# Single replacements in a nanobody against an HxlR-type helix-turn-helix protein

The starting design was a 126-residue nanobody (VHH) modelled against an HTH hxlR-type domain-containing protein from Pseudomonadota. Numbering is sequential along each chain rather than following an antibody scheme.

Target: MDINLLVKLTARAWSLPILAHLNRGVPGRQAPLLAATGAGRTAFAASLAHLAQLGLLERNPGHGHPLRPEFRLTATGQEAAAMAARLIGTVSGTAQDALLRRSWTVPILALTGQPRRFSAIRSDLSPITDRALSVSLKQLEDHDWLRRDLDLSQRVPFPIYSAANLGAELNRAIGLEGG

Starting design: QVQLQESGGGLVQAGGSLRLSCAASGSNIKHLDVGWYRQAPGKEREFVAGIIANVFINYADSVKGRFTISRDNAKNTVYLQMNSLKPEDTAVYYCAVDILDPSSDSYGDSDEGLYWGQGTQVTVSS

A model of the two together, with the target as the first chain:
Amino acid sequence: MDINLLVKLTARAWSLPILAHLNRGVPGRQAPLLAATGAGRTAFAASLAHLAQLGLLERNPGHGHPLRPEFRLTATGQEAAAMAARLIGTVSGTAQDALLRRSWTVPILALTGQPRRFSAIRSDLSPITDRALSVSLKQLEDHDWLRRDLDLSQRVPFPIYSAANLGAELNRAIGLEGG
Amino acid sequence: QVQLQESGGGLVQAGGSLRLSCAASGSNIKHLDVGWYRQAPGKEREFVAGIIANVFINYADSVKGRFTISRDNAKNTVYLQMNSLKPEDTAVYYCAVDILDPSSDSYGDSDEGLYWGQGTQVTVSS
């Protein structure tokens, strides 16, 4: 999975929880997945449709009721679901699991396995805005998932960011190639 | 409680067209799975078309290419455009919605838990 797919995947709040529950064997129907995720119906429907549009989820033909169709993971969807299950498992039992559902948390952690400055992170996460990146970096720093240091190698020092603590574990669980 | 009212049925010549409407009240169809069913004399009620999760559209094989389901969320209304009508399309047409109860495991293949309109008669003469 590359960073571009990961950014698209996390553009909806419930994409990762839906994938994680499917990986764990929850039936691929709306009612069981709503119950398992606890999502609101509008956000759930948006995330479900988004997974189908990304080619991660498809109708399971010949299964389910006409108004309650069964869905299944595609081959690419199975890989994404395994990653989602690893991410959810990493934060399981913490008070901080909701941070994982923020749209930029996972993409930022994917890119910060090595120290990165703001402009490098922004460049790889187009179309993120400076404000969205600043807010997201601060949230991750405040939860100790990201560490901010100063790079003194140039005349004007600048901040660098790297995944730390649970954020470092999450970075490893993502397993992003080329990141 | 959601209530559904169909309209637009009538008598039409074979090869003709009709558009059915289903006006909903008591709930926003934007959040519901919606569909059309029909029941011909002496037959069981059968599925015709549905819109699930706002984007997944299903048709019965017997109507594919001839019927189009759509909706207008601002009017809280579901439509069934029926083209190239045949005498075997003669039936009472029902609007149906699923309110998607998250406490339900599943109703499997049964129609349990669906909400239905009163139906509108469509008669296609040869």
């Amino acid at each position: 999975m590359d960073i571009n797919l990961l950014v698209k995947l996390t553009a909806r709040a419930w994409s990762l929880p839906i994938l994680a529950h499917l990986n764990r064997g929850v039936p691929g129907r709306q009612a069981p997945l709503l119950a398992a995720t606890g999502a609101g119906r509008t956000a759930f429907a948006a995330s479900l449709a988004h997974l189908a549009q990304l080619g991660l989820l498809e109708r399971n033909p010949g299964h389910g009721h006409p108004l309650r169709p069964e869905f299944r993971l595609t081959a690419t969807g199975q890989e994404a679901a395994a990653m989602a299950a690893r991410l959810i498992g990493t934060v399981s039992g913490t008070a901080q699991d909701a941070l994982l559902r923020r749209s930029w948390t996972v993409p930022i952690l994917a890119l910060t396995g090595q120290p990165r400055r703001f402009s490098a992170i922004r460049s790889d996460l187009s179309p993120i805005t400076d404000r969205a990146l600043s807010v997201s970096l601060k949230q991750l720093e405040d939860h100790d998932w990201l560490r901010r240091d100063l790079d003194l190698s140039q005349r004007v020092p600048f901040p660098i960011y790297s995944a730390a603590n649970l954020g470092a574990e999450l970075n490893r669980a993502i397993g992003l190639e080329g990141g | 409680q959601v209530q559904l009212q169909e309209s637009g049925g009538g008598l039409v010549q074979a090869g003709g067209s009709l558009r059915l409407s289903c006006a909903a009240s008591g709930s926003n169809i934007k959040h519901l799975d919606v569909g059309w069913y029909r029941q011909a004399p002496g037959k069981e009620r059968e599925f015709v078309a549905g819109i699930i999760a706002n984007v997944f559209i299903n048709y019965a094989d017997s109507v594919k290419g001839r019927f189009t389901i759509s909706r207008d969320n601002a009017k809280n209304t579901v439509y069934l455009q029926m083209n190239s009508l045949k005498p075997e399309d003669t039936a009472v047409y029902y609007c149906a919605v699923d309110i998607l109860d998250p406490s339900s495991d599943s109703y499997g293949d049964s129609d349990e838990g669906l909400y239905w309109g009163q139906g509108t008669q469509v008669t296609v003469s040869s």

The nanobody sat across the target's His65–Pro69 loop and neighbouring helices. CDR1 hydrogen-bonded to target Gln30 and Thr42, while CDR2 contacts included Ala49, Ala52, Arg59 and Phe71. CDR3 reached target Arg41, His65 and Arg68, and framework residues Tyr37 and Phe47 rested on target Leu67 and Pro66, respectively.

All structures and effects on binding described here came from prediction, not from laboratory measurement. Each trial made one replacement in the reference, the best design up to that point.

## CDR3 and the base of CDR1

Trial 1 made the replacement S104I in CDR3, where the serine had grazed target Ala31. Predicted binding held steady versus the reference. The isoleucine only brushed target Arg68, probably burying too little surface to benefit from its hydrophobicity.

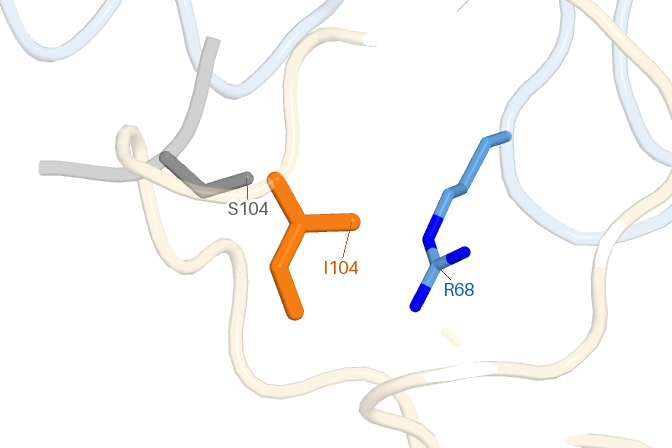
S104I near target Arg68, with the old side chain in gray, the new one in orange and target residues in blue. Each close-up shows one of several predicted models, with close polar atoms joined by dashes; only those that persist from model to model count as bonds in the text.

Trial 2, Y107F, removed the hydroxyl from a CDR3 tyrosine that lay against target Arg68. The change left predicted binding essentially where it was. The phenylalanine kept only slight contact with Arg68, while binder Asp105 gained a salt bridge to target Arg29. The hydroxyl appeared dispensable.

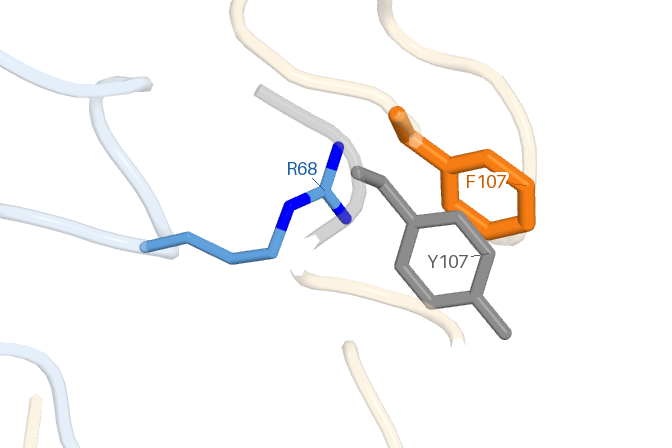
Y107F beside target Arg68.

Trial 3, G35W, altered a CDR1 glycine in marginal contact with target Leu67. When it was introduced into the reference, predicted binding declined sharply. The variant could not be placed on the target with confidence, so its contacts were unknown. The indole may have crowded out the target loop.

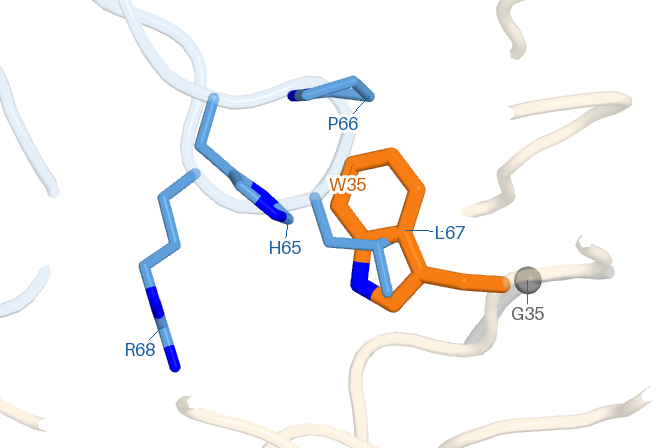
G35W, laid onto the reference pose, with target His65, Pro66, Leu67 and Arg68.

Trial 4, D111N, neutralized a CDR3 aspartate hydrogen-bonded to target His65. Computed binding with this replacement held. The asparagine preserved the bond, suggesting that the contact did not depend on a negative charge.

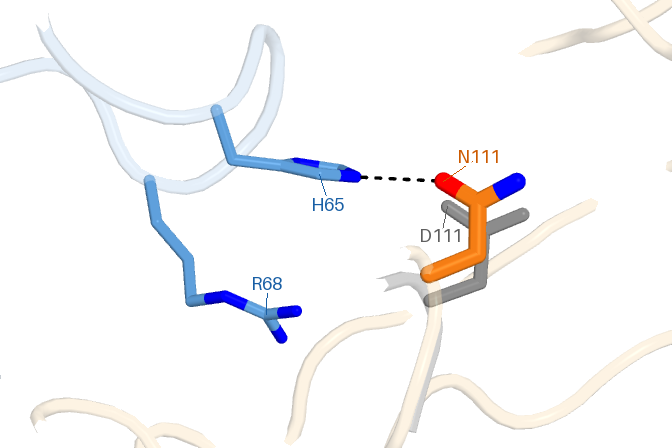
D111N with target His65 and Arg68.

Trial 5, S104A, returned to the serine at the edge of target Ala31. Computationally, this binder bound comparably to the reference. The alanine, like the isoleucine before it, merely skimmed target Arg68. With three different side chains performing alike, the position seemed peripheral.

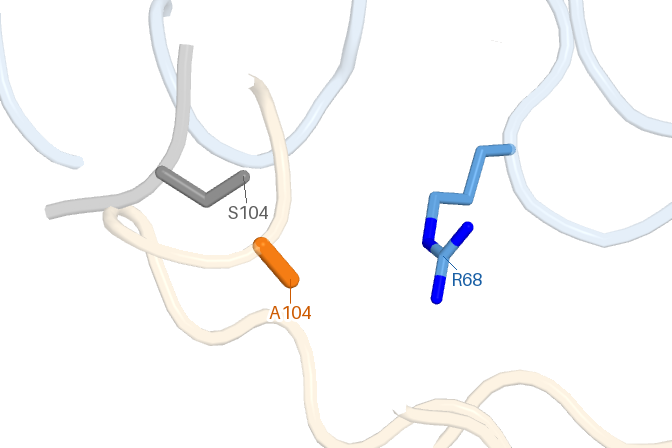
S104A near target Arg68, with the old binder laid onto the new pose.

## CDR contacts with the target's helices, loop and strand

Trial 6, P102L, exchanged a CDR3 proline that rested on target Leu34. Modelled binding was about level with the reference. The leucine lost that contact and lightly touched target Ala31 and Ala35. Neither the proline's rigidity nor its packing appeared essential.

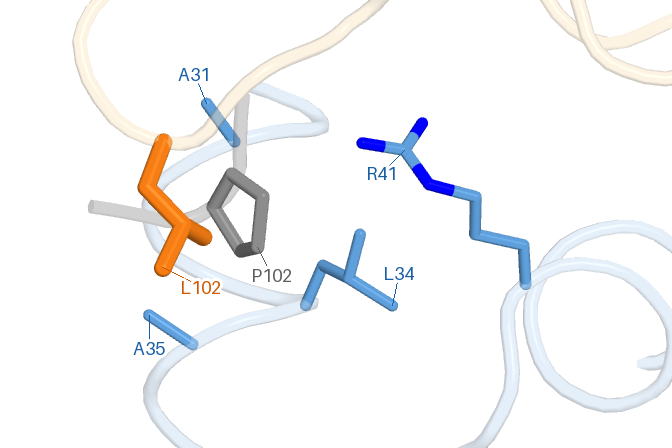
P102L among target Ala31, Leu34, Ala35 and Arg41.

Trial 7, D33N, converted the CDR1 aspartate hydrogen-bonded to target Gln30 into its amide. This pushed predicted binding upward. The asparagine retained the Gln30 bond and added one to the backbone of target Leu67. An amide can both donate and accept hydrogen bonds, whereas a carboxylate only accepts, which probably let it bridge the two sites. Binder His31 meanwhile traded its bond to target Thr42 for packing on Ala45. The D33N design became the reference.

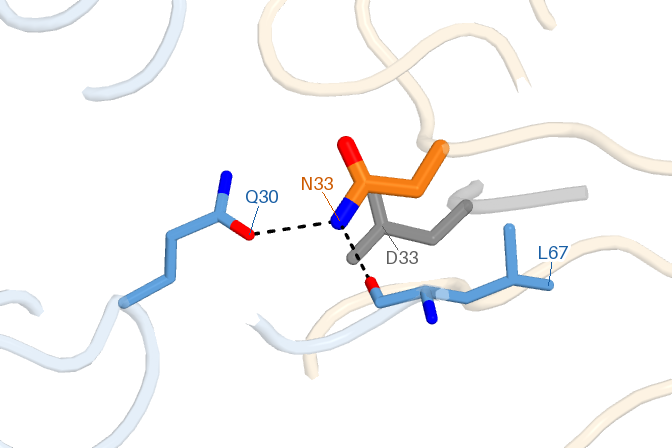
D33N with target Gln30 and Leu67.

Trial 8, L114Y, enlarged a CDR3 leucine that contacted target Leu67 and Arg68. With tyrosine in its place, expected binding held steady. The new residue kept both contacts and also packed against and hydrogen-bonded to target His65. Why these additions brought no gain was not evident from the contacts.

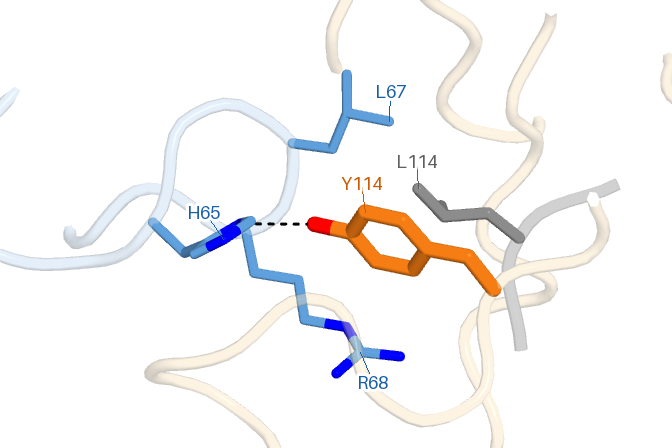
L114Y with target His65, Leu67 and Arg68.

Trial 9, N58K, changed the CDR2 asparagine hydrogen-bonded to target Arg59. Predicted binding with the lysine was little changed. The bond was lost and two positive charges now lay close together. The flexibility of both side chains may have softened the repulsion.

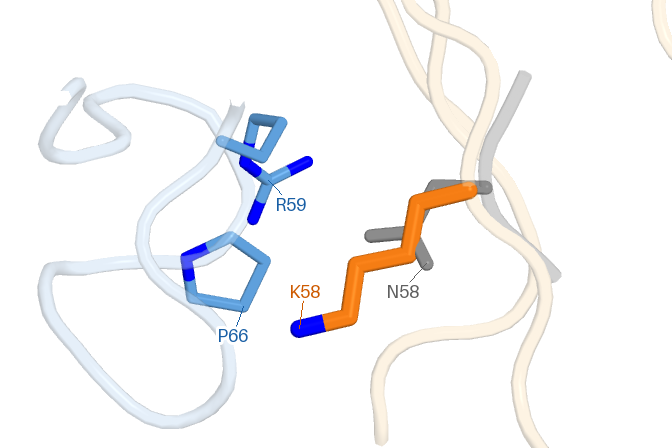
N58K with target Arg59 and Pro66.

Trial 10, L100Q, replaced a CDR3 leucine that lay on target Gln30 and hydrogen-bonded through its backbone to Arg41. In the model, this binder bound about as well as the reference. The glutamine lay against target Arg68 instead, and the backbone bonds from binder residues 99 and 100 to Arg41 both disappeared. New packing by binder Phe56 on target Leu48 and Ala49, and by Pro102 on Arg41, may have compensated.

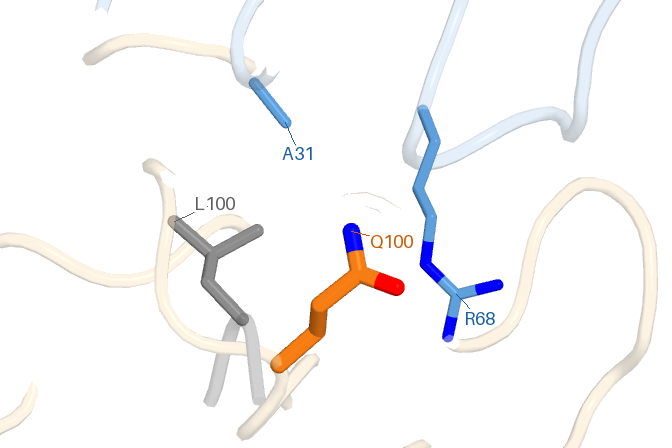
L100Q with target Ala31 and Arg68, the old binder being laid onto the new pose.

Trial 11, G35S, gave a small polar side chain to the glycine bordering target Leu67. Predicted binding deteriorated greatly versus the reference. As with tryptophan, no reliable pose emerged. Since even serine was not tolerated, the site probably either lacked room for a side chain or needed glycine's backbone freedom.

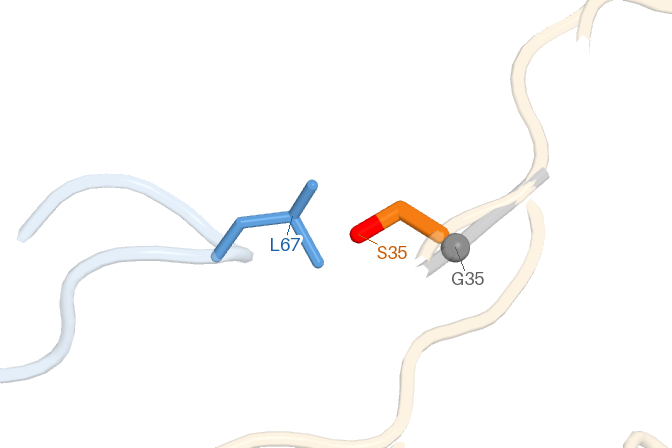
G35S, laid onto the reference pose, beside target Leu67.

## CDR2 and the neighbouring loops

Trial 12, F56N, removed a CDR2 aromatic ring that contacted target Ala52, Arg59 and Phe71. Overall, predicted binding moved little. The asparagine scarcely reached Arg59, but binder Val55 picked up contact with Phe71, perhaps covering some of the vacated surface.

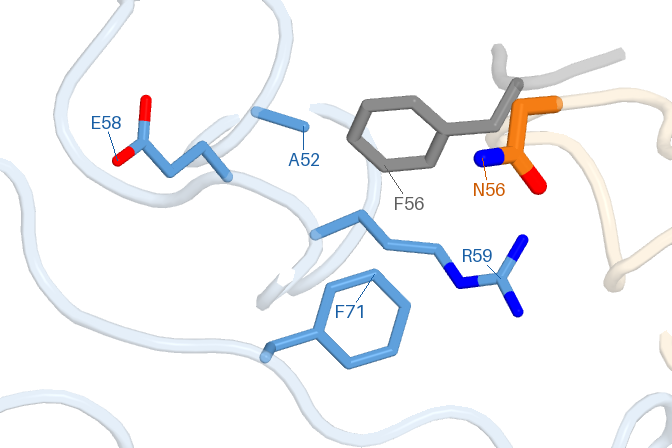
F56N with target Ala52, Glu58, Arg59 and Phe71.

Trial 13, N33K, altered the CDR1 asparagine that bridged target Gln30 and the Leu67 backbone. On its introduction, computed binding declined steeply. The lysine lay against Leu67 but made neither hydrogen bond, and binder Tyr37 lost its own Leu67 contact. Lysine was probably too long for a site that suited the shorter aspartate and asparagine, and its charge may have been unwelcome near target Arg68.

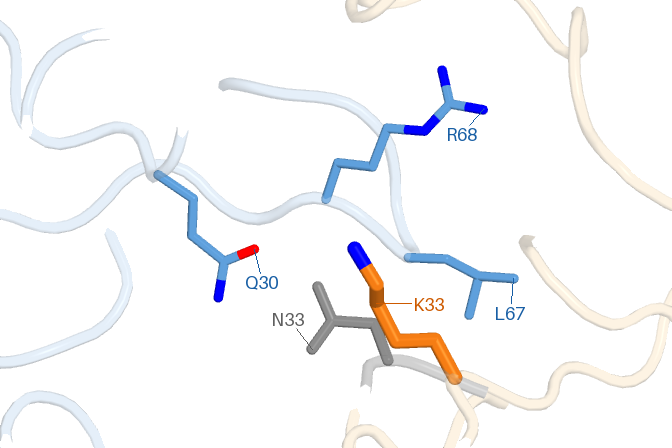
N33K with target Gln30, Leu67 and Arg68.

Trial 14, N58D, placed a carboxylate where the CDR2 asparagine had hydrogen-bonded to target Arg59. Predicted binding with this replacement improved. The hydrogen bond became a salt bridge, the likely source of the gain. Given the lysine result, this position seemed to reward a complementary charge more than it penalized a like one. N58D was carried forward with D33N in the new reference.

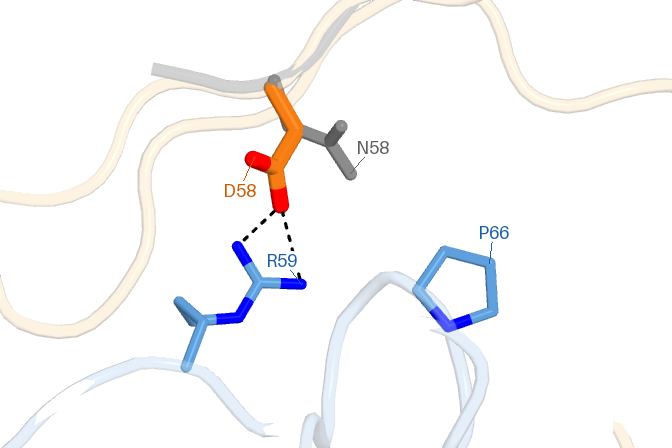
N58D with target Arg59 and Pro66.

Trial 15, I99L, exchanged a CDR3 isoleucine whose backbone hydrogen-bonded to target Arg41. Computationally, the variant bound on a par with the reference. The bond persisted, as was reasonable for a main-chain contact after so conservative a change.

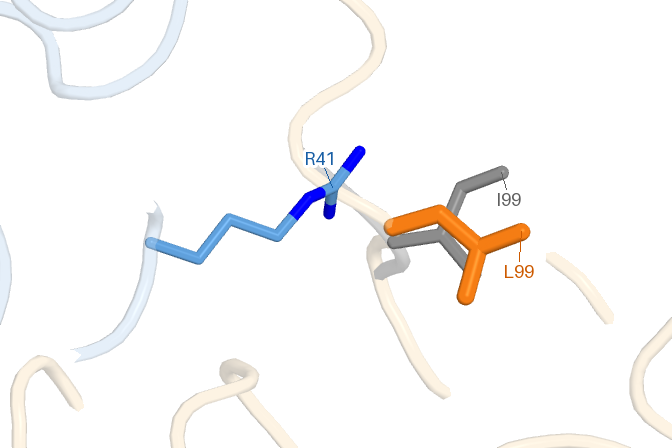
I99L beside target Arg41.

Trial 16, N54V, replaced a CDR2 asparagine that grazed target Ala45. Modelled binding stayed close to that of the reference. The valine made only glancing contact with target Ala49 and, despite small packing gains by its neighbours, probably remained too exposed to contribute.

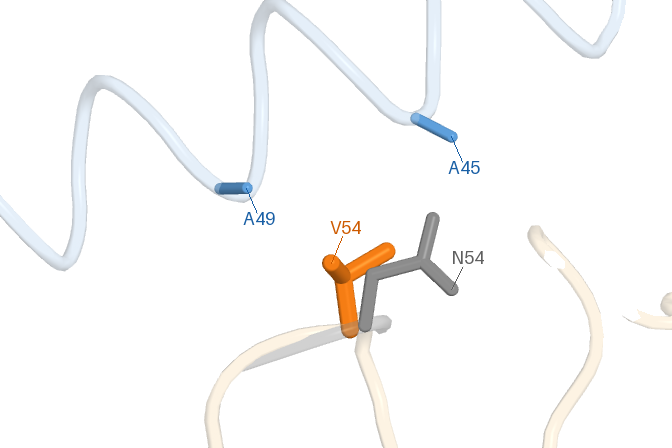
N54V with target Ala45 and Ala49.

Trial 17, A53I, enlarged a CDR2 alanine that fell just short of packing on target Gln30, Leu48 and Ala49. This raised predicted binding. The isoleucine packed against Gln30, Leu48 and Phe71, apparently filling a largely nonpolar hollow that the methyl group had left open. Binder His31 and Val55 also gained contacts with target Ala45 and Gln53, respectively. A53I was retained.

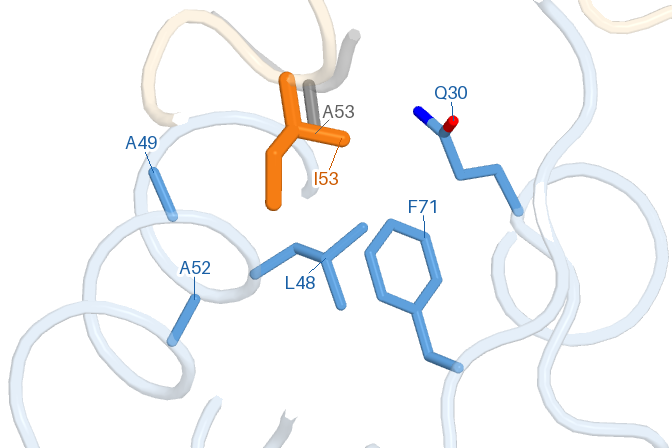
A53I among target Gln30, Leu48, Ala49, Ala52 and Phe71.

## The resulting interface

The best design combined D33N, A53I and N58D. Its predicted binding was far better than that of the starting design, and its interface was modelled with confidence.

Final design: QVQLQESGGGLVQAGGSLRLSCAASGSNIKHLNVGWYRQAPGKEREFVAGIIINVFIDYADSVKGRFTISRDNAKNTVYLQMNSLKPEDTAVYYCAVDILDPSSDSYGDSDEGLYWGQGTQVTVSS

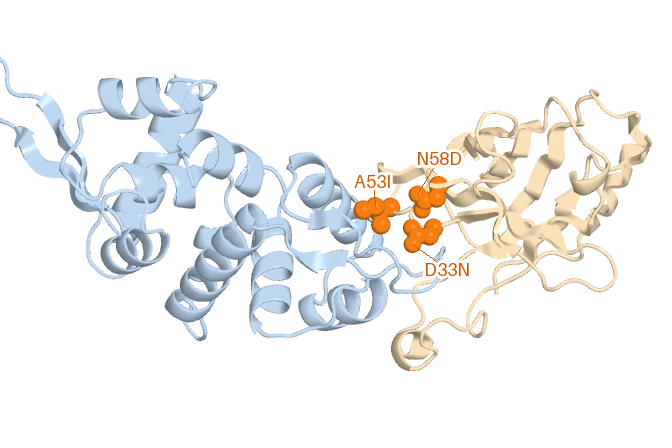
The final complex, with the target in pale blue, the binder in pale orange and the side chains changed by D33N, A53I and N58D as orange spheres.

The predictions favored three matches to this target: a short amide at binder position 33 linking target Gln30 to the Leu67 backbone, a branched hydrophobic residue at 53 against target Leu48 and Phe71, and a carboxylate at 58 facing target Arg59. Around these, binder Tyr37, Phe47, Ile52 and Leu114 covered target Pro66 and Leu67, while Asp98 and the CDR3 backbone held target Arg68. Of those supporting side chains, only Leu114 was varied.

The predictions disfavored lysine at binder position 33 and both side chains tried at 35, where glycine was preferred. Positions 54, 56, 99, 100, 102, 104, 107, 111 and 114 tolerated the replacements tested without benefit. Added hydrophobic bulk was predicted to help where it achieved close packing in a hollow, but not where it only skimmed the surface.